Engineer: The surface to cover is a patch of helices and short loops, part greasy and part charged, on ribonuclease VapC from Candidatus Gottesmanbacteria.

The target sequence is MFVDTNIFVDFLRGRDDAVSFFESHQTAVKTSVIVELELIDGLKSKRDIAVLQKHLFGLFDITIIQINDEISAKAESIFKDYRHSHGISINDSLIAATAISIGEPLITHNKKHFSFIRGFQSVNPY

Our starting minibinder, the first baseline, is MTPKEIKKLLLRHGYKKNPYADEDPYPVLLLAAAAFDRIEELEKAGAKLTEEEMEAISDEEIAKADAARQ

Backbone model:
């Protein structure tokens, strides 16, 4: 599963919907380094980064996909195509580019943020 | 229980105890992490904990955080 920030936030809250979704899907979870940075951006101190790394990424064996030349070029193209017509953000362009590069749909609550992108699929899990 | 199962238990329990979790999720995570670390220490020392005992440890961490608030 390739998972967006808002799904991780709900899981970290312990919401029944999100915990049940992860319980019913036993496959390894993948995400973007951009998602990791967005989660870190929500923390109040540097000390809490280690907590996030140990208790989410390390404990659940989450694969963090880095940005490479291919992803960067795809994100540039997506942003140029959709920024002024649909208001896509830089971060969402990079997340979508990663999903396309690895050939996986993005699991997200915010299908509207991504549905206009050609060659890309997003799934609302609950 | 596996470490993943314990973590899921603590997150669910913390969410039920925090009426503001939808607005700020990080207290739920941080309290669940503190409780998990305490449970891990006790199990390493030989304890066998029930789910109720794990939830009680979570309640202790919540109470400590409430007492420390300004």

Analyst: The structures and binding effects here are all computed estimates, not measurements. The starting design has no dependable predicted position on the target.

Engineer: The first round edits the binder with Asp22Glu/Tyr26Lys/Asp37Met. What happens?

Analyst: It ranks lower. The edits fall in a loop and helix 2, but neither design docks convincingly, so contacts cannot explain the difference.

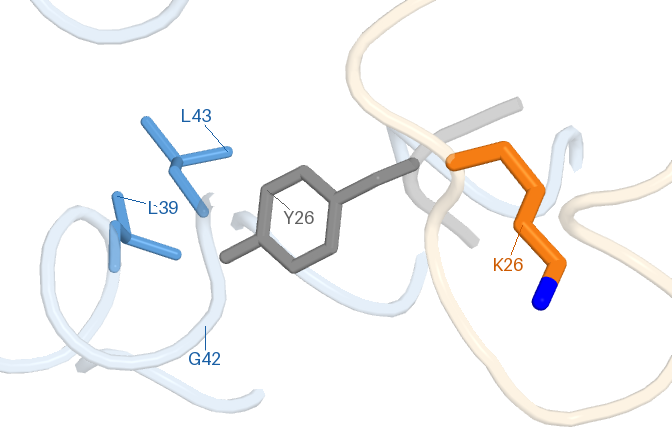
Tyr26Lys near target Leu39, Gly42 and Leu43, with the old side chain gray, the new one orange and target residues blue. Only one of the repeated predictions is pictured each time, with dashes for its possible hydrogen bonds; the text follows the consensus of the predictions, so the two can differ.

Engineer: What about Pro3Glu/Leu29Phe/Glu53Asp?

Analyst: Predicted affinity increases greatly, and this becomes the baseline. A definite pose appears, with Phe29 in helix 2 nestled among target Phe11, Leu12, Val51, Leu52, His55 and Leu56, its backbone hydrogen-bonded to that of Leu12. Glu3 touches target Leu59, while Asp53 has no lasting partner. An aromatic ring suits that greasy hollow, though this round cannot apportion credit.

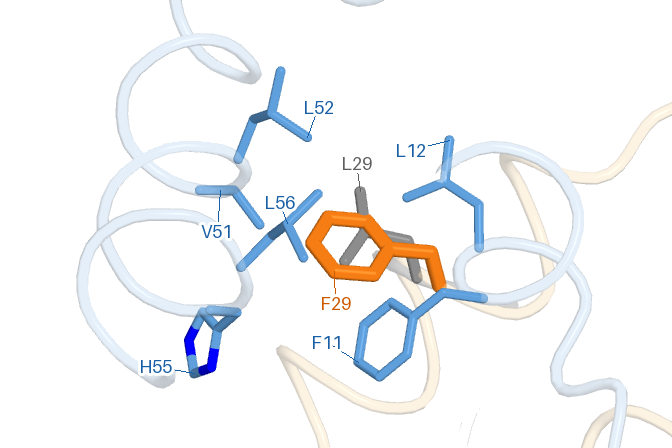
Leu29Phe amid target Phe11, Leu12, Val51, Leu52, His55 and Leu56.

Engineer: And Asp22Tyr/Tyr26Gln on that baseline?

Analyst: It ranks far lower, and the pose becomes uncertain. The loop residue Asp22 has a salt bridge and a backbone hydrogen bond with target Arg13. Tyr26 lies against target Leu12, Gly42 and Leu43 and hydrogen-bonds to the Leu39 backbone. Losing either the charge or the ring could be responsible.

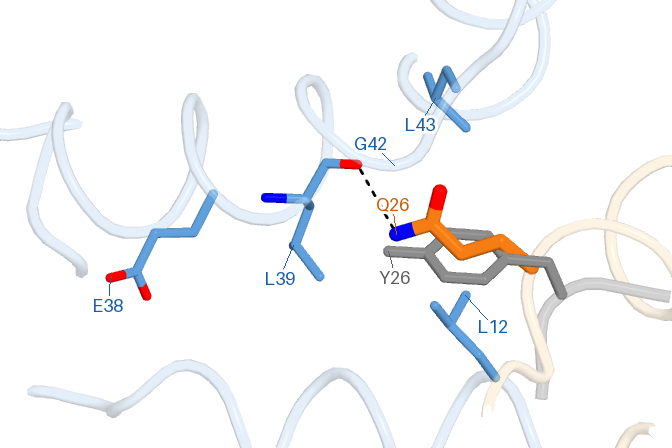
Tyr26Gln beside target Leu12, Leu39, Gly42 and Leu43.

Engineer: How does Lys4Arg/Arg12Met fare?

Analyst: It is predicted to weaken binding. In helix 1, Arg4 keeps the lysine's contacts with target Gln26, Leu59 and Phe60 and adds a hydrogen bond to the Leu59 backbone. But Met12 only grazes target Gly14 and Asp16, and binder Leu11 loses target Val19. The likely cost is Arg12's salt bridge to Asp16, which a neutral side chain cannot make.

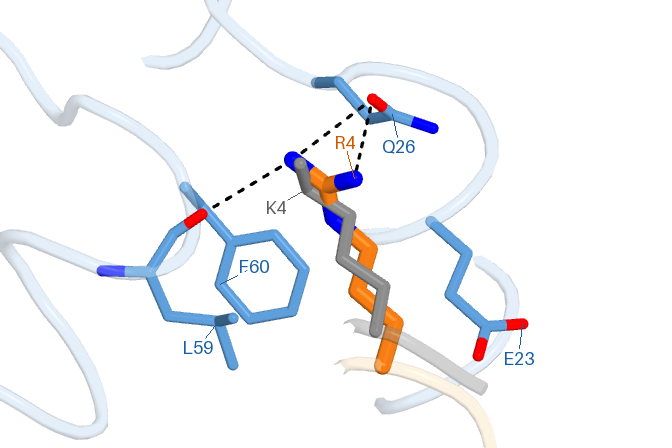
Lys4Arg near target Gln26, Leu59 and Phe60.

Engineer: What does Tyr26Glu do alone?

Analyst: It is predicted to destabilize the complex severely, leaving no reliable docking. This isolates binder Tyr26. Glutamate presumably can neither cover the target's leucines as the ring does nor donate a hydrogen bond to the Leu39 backbone.

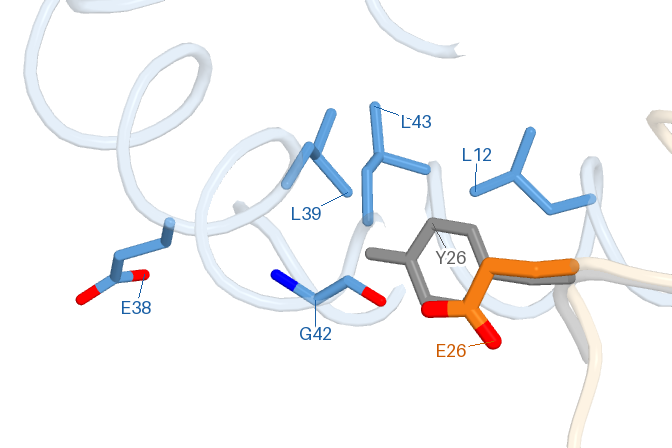
Tyr26Glu beside target Leu12, Glu38, Leu39, Gly42 and Leu43.

Engineer: Next comes Pro25Glu/Tyr26Ser.

Analyst: Predicted affinity decreases sharply, and the placement is unclear. In the baseline, Pro25 sits against target Val9, Leu12 and Arg13. Both edits trade nonpolar surface for polar groups, although losing Tyr26 might be enough by itself.

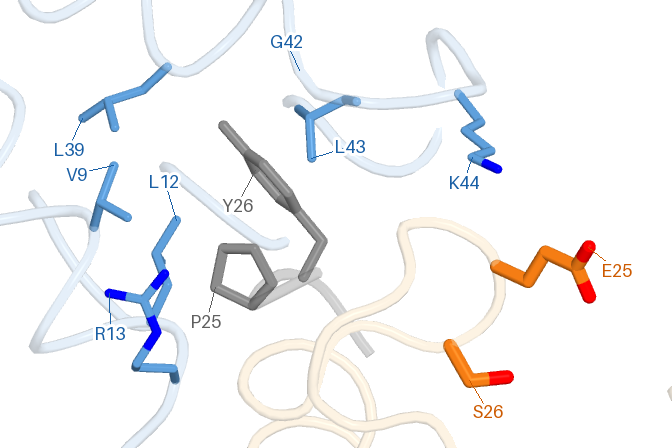
Pro25Glu/Tyr26Ser laid onto the earlier design's pose, near target Val9, Leu12, Arg13 and Leu43.

Engineer: What of Glu5Arg/Leu11Phe/Phe29Ile?

Analyst: This ranks much lower, without a settled pose. Baseline Glu5 only brushes target Glu23, while binder Leu11 meets target Phe11 and Val19. A ring at position 11 may crowd the interface, or isoleucine may underfill Phe29's hollow, but the effects are inseparable here.

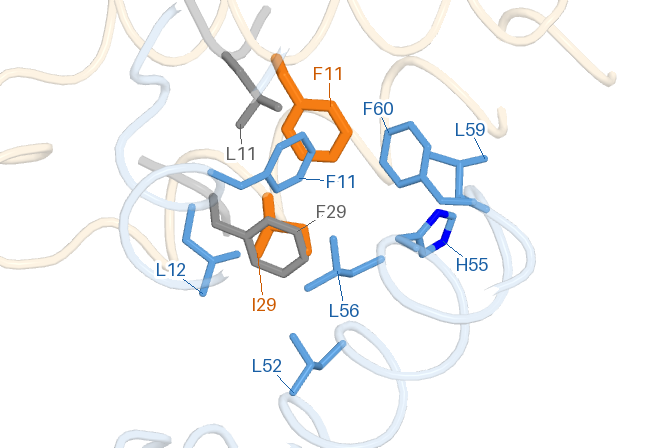
Leu11Phe/Phe29Ile near target Phe11, Leu12, His55 and Leu56.

Engineer: And Tyr15Trp/Ala33Tyr?

Analyst: The pair is predicted to diminish binding greatly, and the docking turns doubtful. Tyr15 in helix 1 rests on target Arg13 and Gly14, and Ala33 in helix 2 on target His55. Both replacements are bulkier, so crowding is plausible.

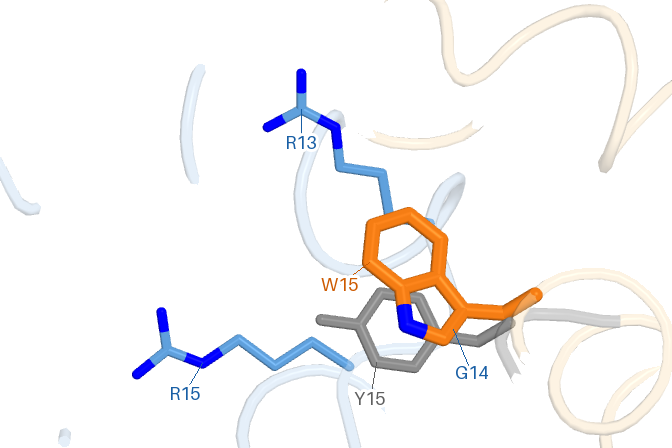
Tyr15Trp beside target Arg13, Gly14 and Arg15.

Engineer: Where does Lys7Phe/Ala33Glu land?

Analyst: Predicted affinity is essentially unchanged, so the baseline stays. Phe7 in helix 1 keeps the lysine's contact with target His55 and Leu59 but loses its hydrogen bond to His55. Glu33 touches target Val51 as well as His55. Binder Lys8 gains target Phe60 and Arg12 gains Val19 and Ser20, while Glu3 loses Leu59 and Lys4 loses Gln26. These shifts may cancel out.

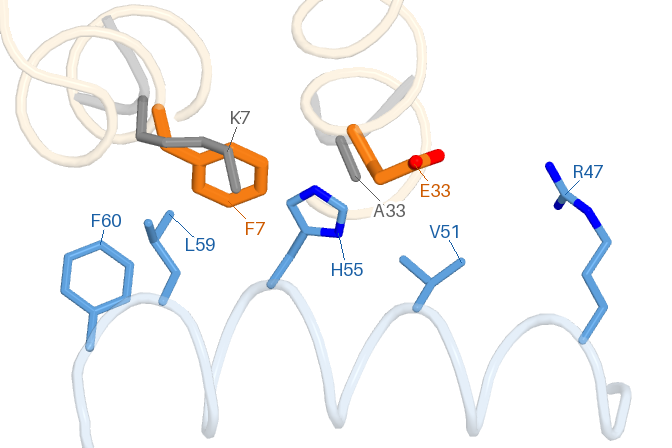
Lys7Phe/Ala33Glu near target Val51, His55, Leu59 and Phe60.

Engineer: How about Arg12Asp/Pro25Leu?

Analyst: It is predicted to destabilize the complex badly, with no trustworthy pose. Aspartate replaces Arg12's salt bridge to target Asp16 with a like charge, probably a repulsive one. Leucine may also fit poorly in Pro25's place against target Val9, Leu12 and Arg13.

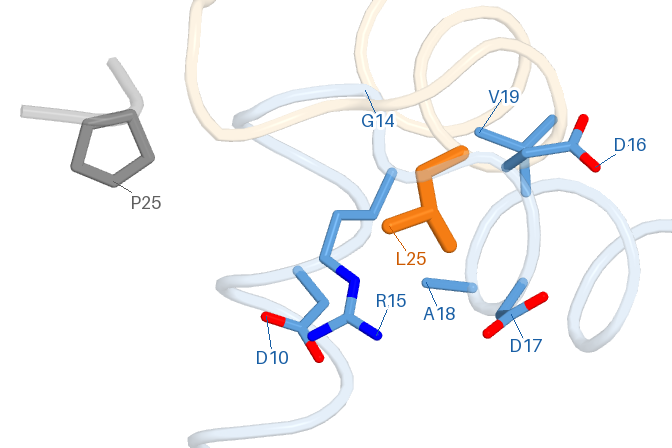
Pro25Leu laid onto the earlier design's pose, with target Gly14, Arg15 and Asp16 among the residues drawn.

Engineer: What comes of Lys8Arg/Glu43Leu?

Analyst: This is predicted to strengthen binding and becomes the baseline. Arg8 in helix 1 keeps the lysine's contact with target Val19 and salt bridge to Glu23, and now also lies along Glu23. Binder position 43 has no persistent target contact either way, and Glu3 loses target Leu59. Arginine's broader charged end may help, but so might leucine's tendency to favor a helix.

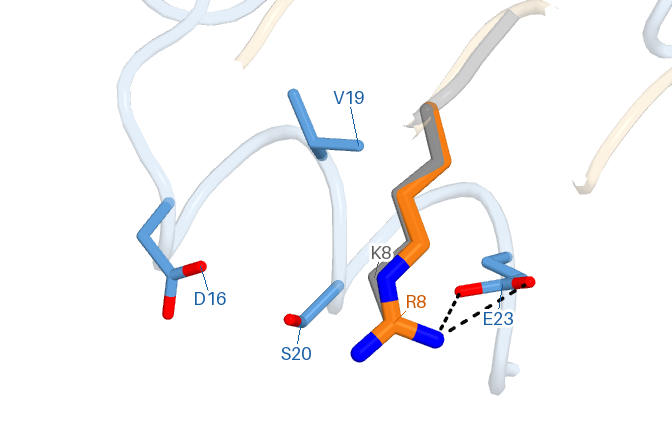
Lys8Arg near target Asp16, Val19, Ser20 and Glu23.

Engineer: Then Tyr15Pro/Leu30Asp?

Analyst: It ranks far lower and cannot be placed with confidence. Proline removes the ring lying on target Arg13 and Gly14 and may distort helix 1. Leu30 in helix 2 touches target Asp48 and Val51, so aspartate there would face another acid. Either could hurt.

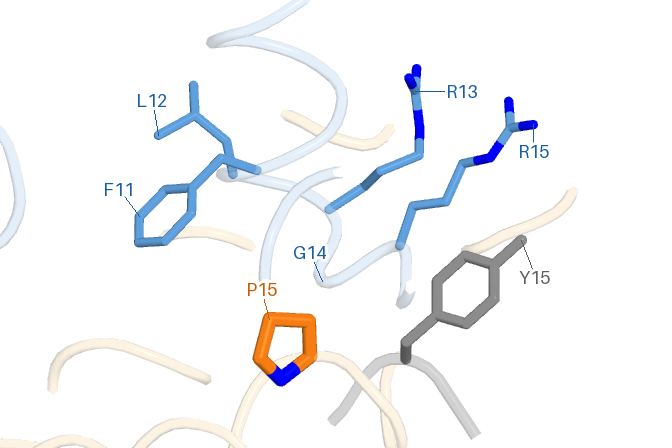
Tyr15Pro laid onto the earlier design's pose, beside target Arg13, Gly14 and Arg15.

Engineer: What happens with Val28Leu/Asp37Tyr?

Analyst: Predicted affinity decreases steeply, and the pose is unresolved. Val28 in helix 2 leans on target Arg13, while Asp37 forms a salt bridge with target Lys54 and a hydrogen bond with His55. Tyrosine forfeits that charge pairing, though the longer leucine may contribute too.

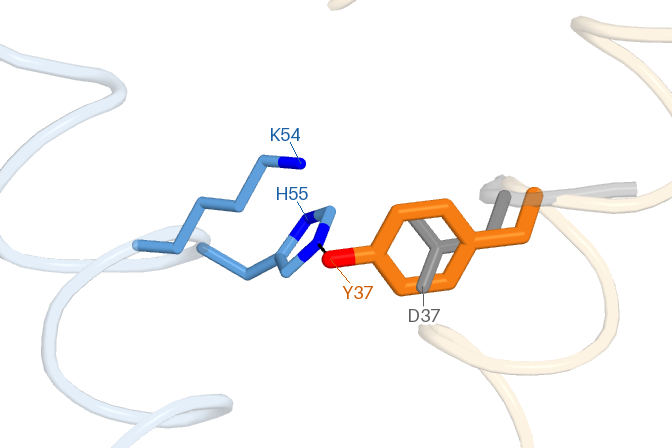
Asp37Tyr beside target Lys54 and His55.

Engineer: And Tyr15Ser/Pro25Tyr/Phe29Gln?

Analyst: The set is predicted to weaken binding drastically, leaving the docking uncertain. It strips the ring from the target's Gly14 loop, adds bulk near target Val9 and puts a polar amide in the greasy hollow. No single edit can be blamed.

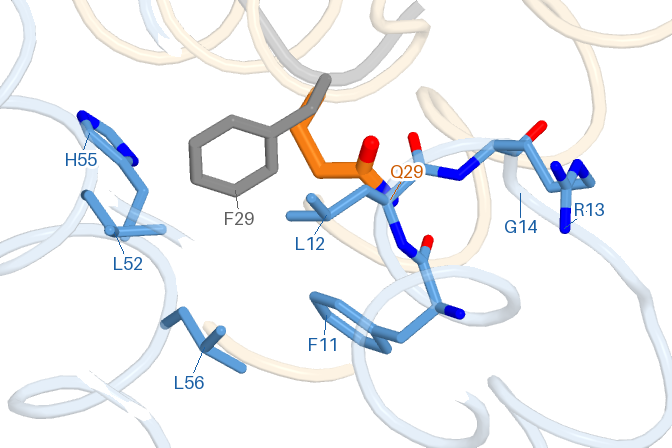
Phe29Gln laid onto the earlier design's pose, near target Phe11, Leu12, Leu52, His55 and Leu56.

Engineer: How does Pro25Ala/Leu30Ile/Ala33Ile do?

Analyst: It ranks much lower, with no firm placement. The baseline residues meet the target around Val9, Val51 and His55, respectively. All the replacements are nonpolar, which suggests that shape matters along helix 2, or that the helix itself is disturbed.

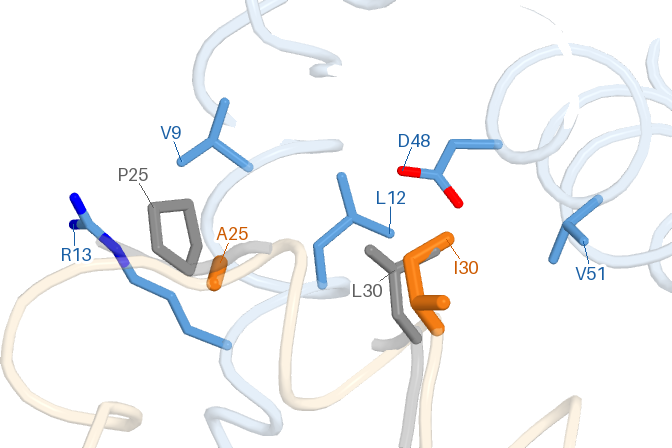
Pro25Ala/Leu30Ile near target Val9, Leu12, Arg13, Asp48 and Val51.

Engineer: What about Leu30Ile by itself?

Analyst: It is predicted to diminish binding. Ile30 still touches target Asp48 and Val51, and Glu3 regains Leu59, so the contacts don't explain it. Branching near the backbone may suit the helix less well. The previous round's larger drop suggests that Pro25Ala, Ala33Ile or both add a cost.

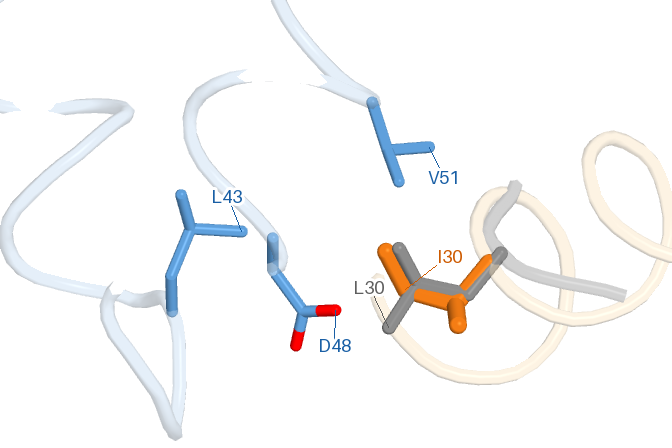
Leu30Ile beside target Leu43, Asp48 and Val51.

Engineer: And Phe29Leu?

Analyst: Restoring the original leucine is predicted to destabilize the complex greatly, and the clear pose disappears. This isolates Phe29. Its broad ring probably spans the hollow between target Leu12 and Leu56 in a way that smaller side chains cannot, even greasy ones.

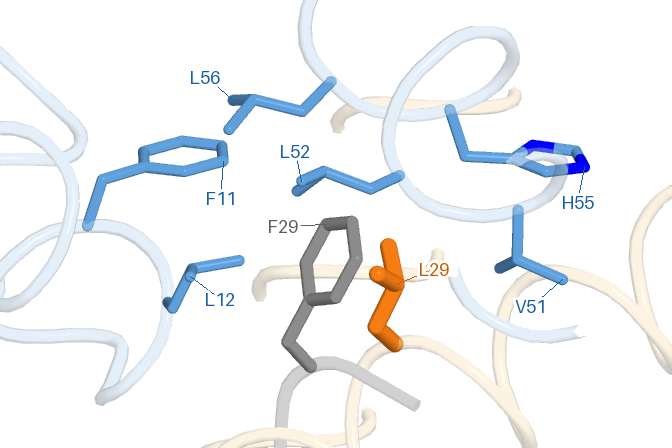
Phe29Leu amid target Phe11, Leu12, Val51, Leu52, His55 and Leu56.

Engineer: What does Glu5Asp/Phe36Leu give?

Analyst: A large decrease in predicted affinity. Asp5 gives up a faint contact with target Glu23. Leu36 in helix 2 still touches target His55, as the phenylalanine does, but binder Lys7 loses its hydrogen bond to that histidine. The ring may support His55 better, though these modest changes hardly explain the size of the drop.

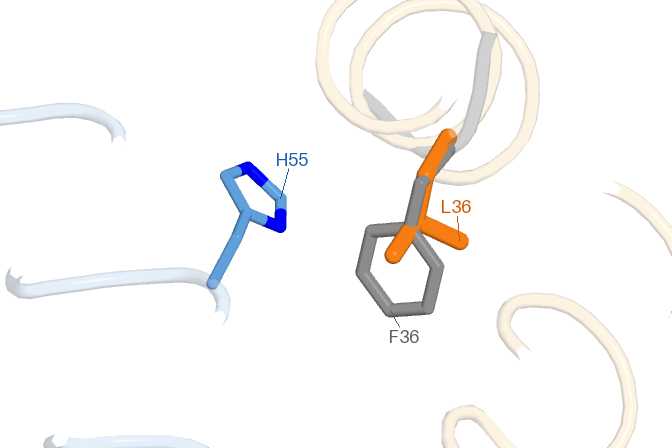
Phe36Leu beside target His55.

Engineer: How does Lys7Met turn out?

Analyst: It is predicted to boost binding greatly and becomes the baseline. Met7 gives up the lysine's contact and hydrogen bond with target His55 and lies against Leu59 and Phe60. Binder Lys4 gains a salt bridge to target Asp61, Arg8 reaches Phe60 and Arg12 reaches Val19, although Phe29 loses target Phe11. A flexible, uncharged chain seems to suit this greasy patch. Phenylalanine here, paired with Ala33Glu, brings no net gain, so shape may matter too.

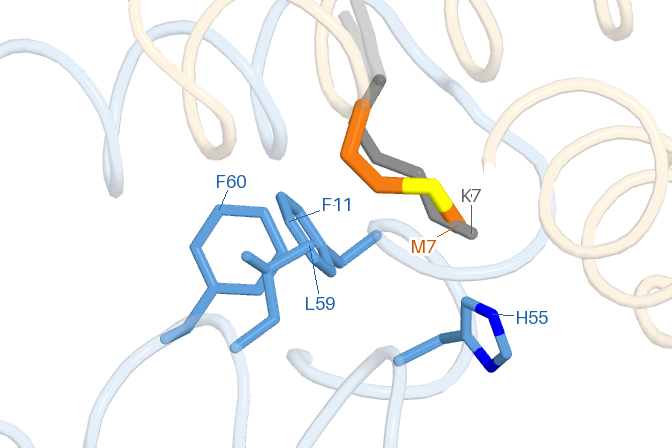
Lys7Met near target Phe11, His55, Leu59 and Phe60.

Engineer: Which design is best overall?

Analyst: This latest baseline, carrying Pro3Glu/Lys7Met/Lys8Arg/Leu29Phe/Glu43Leu/Glu53Asp. It ranks far higher than the start and has a confidently predicted interface.

Its sequence is MTEKEIMRLLLRHGYKKNPYADEDPYPVFLLAAAAFDRIEELLKAGAKLTEEDMEAISDEEIAKADAARQ

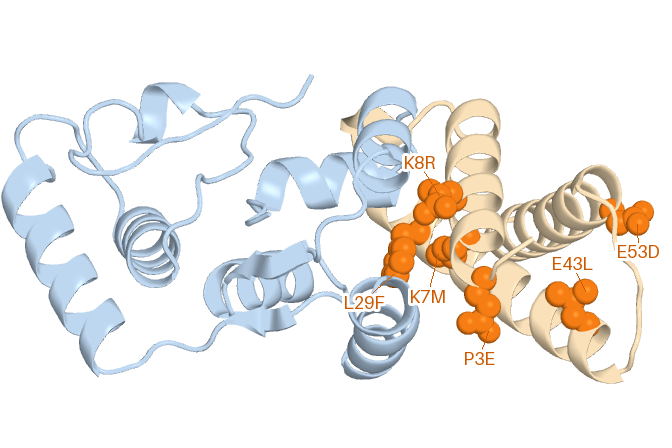
The whole final complex, with the target pale blue, the binder pale orange and side chains that differ from the start as orange spheres.

Engineer: So what does this target want from a binder?

Analyst: The predictions favor a nonpolar core with matched charges around it. Single edits give the firmest evidence: phenylalanine at binder position 29 for the hollow around target Leu12 and Leu56, tyrosine at 26 for Leu43 and the Leu39 backbone, methionine at 7 for Leu59 and Phe60, and leucine over isoleucine at 30.

With less direct support, they favor keeping binder Pro25 and Tyr15 near target Arg13, and Phe36 on His55. Around the rim, binder Lys4, Arg8 and Arg12 pair with target Asp61, Glu23 and Asp16, while binder Asp22 and Asp37 pair with target Arg13 and Lys54.

The predictions argue against shrinking the rings at 26 and 29 or replacing them with polar side chains. More tentatively, avoid bulky nonpolar residues at 25 and 33, removing the rim's salt bridges, and placing acids opposite target Asp16 or Asp48.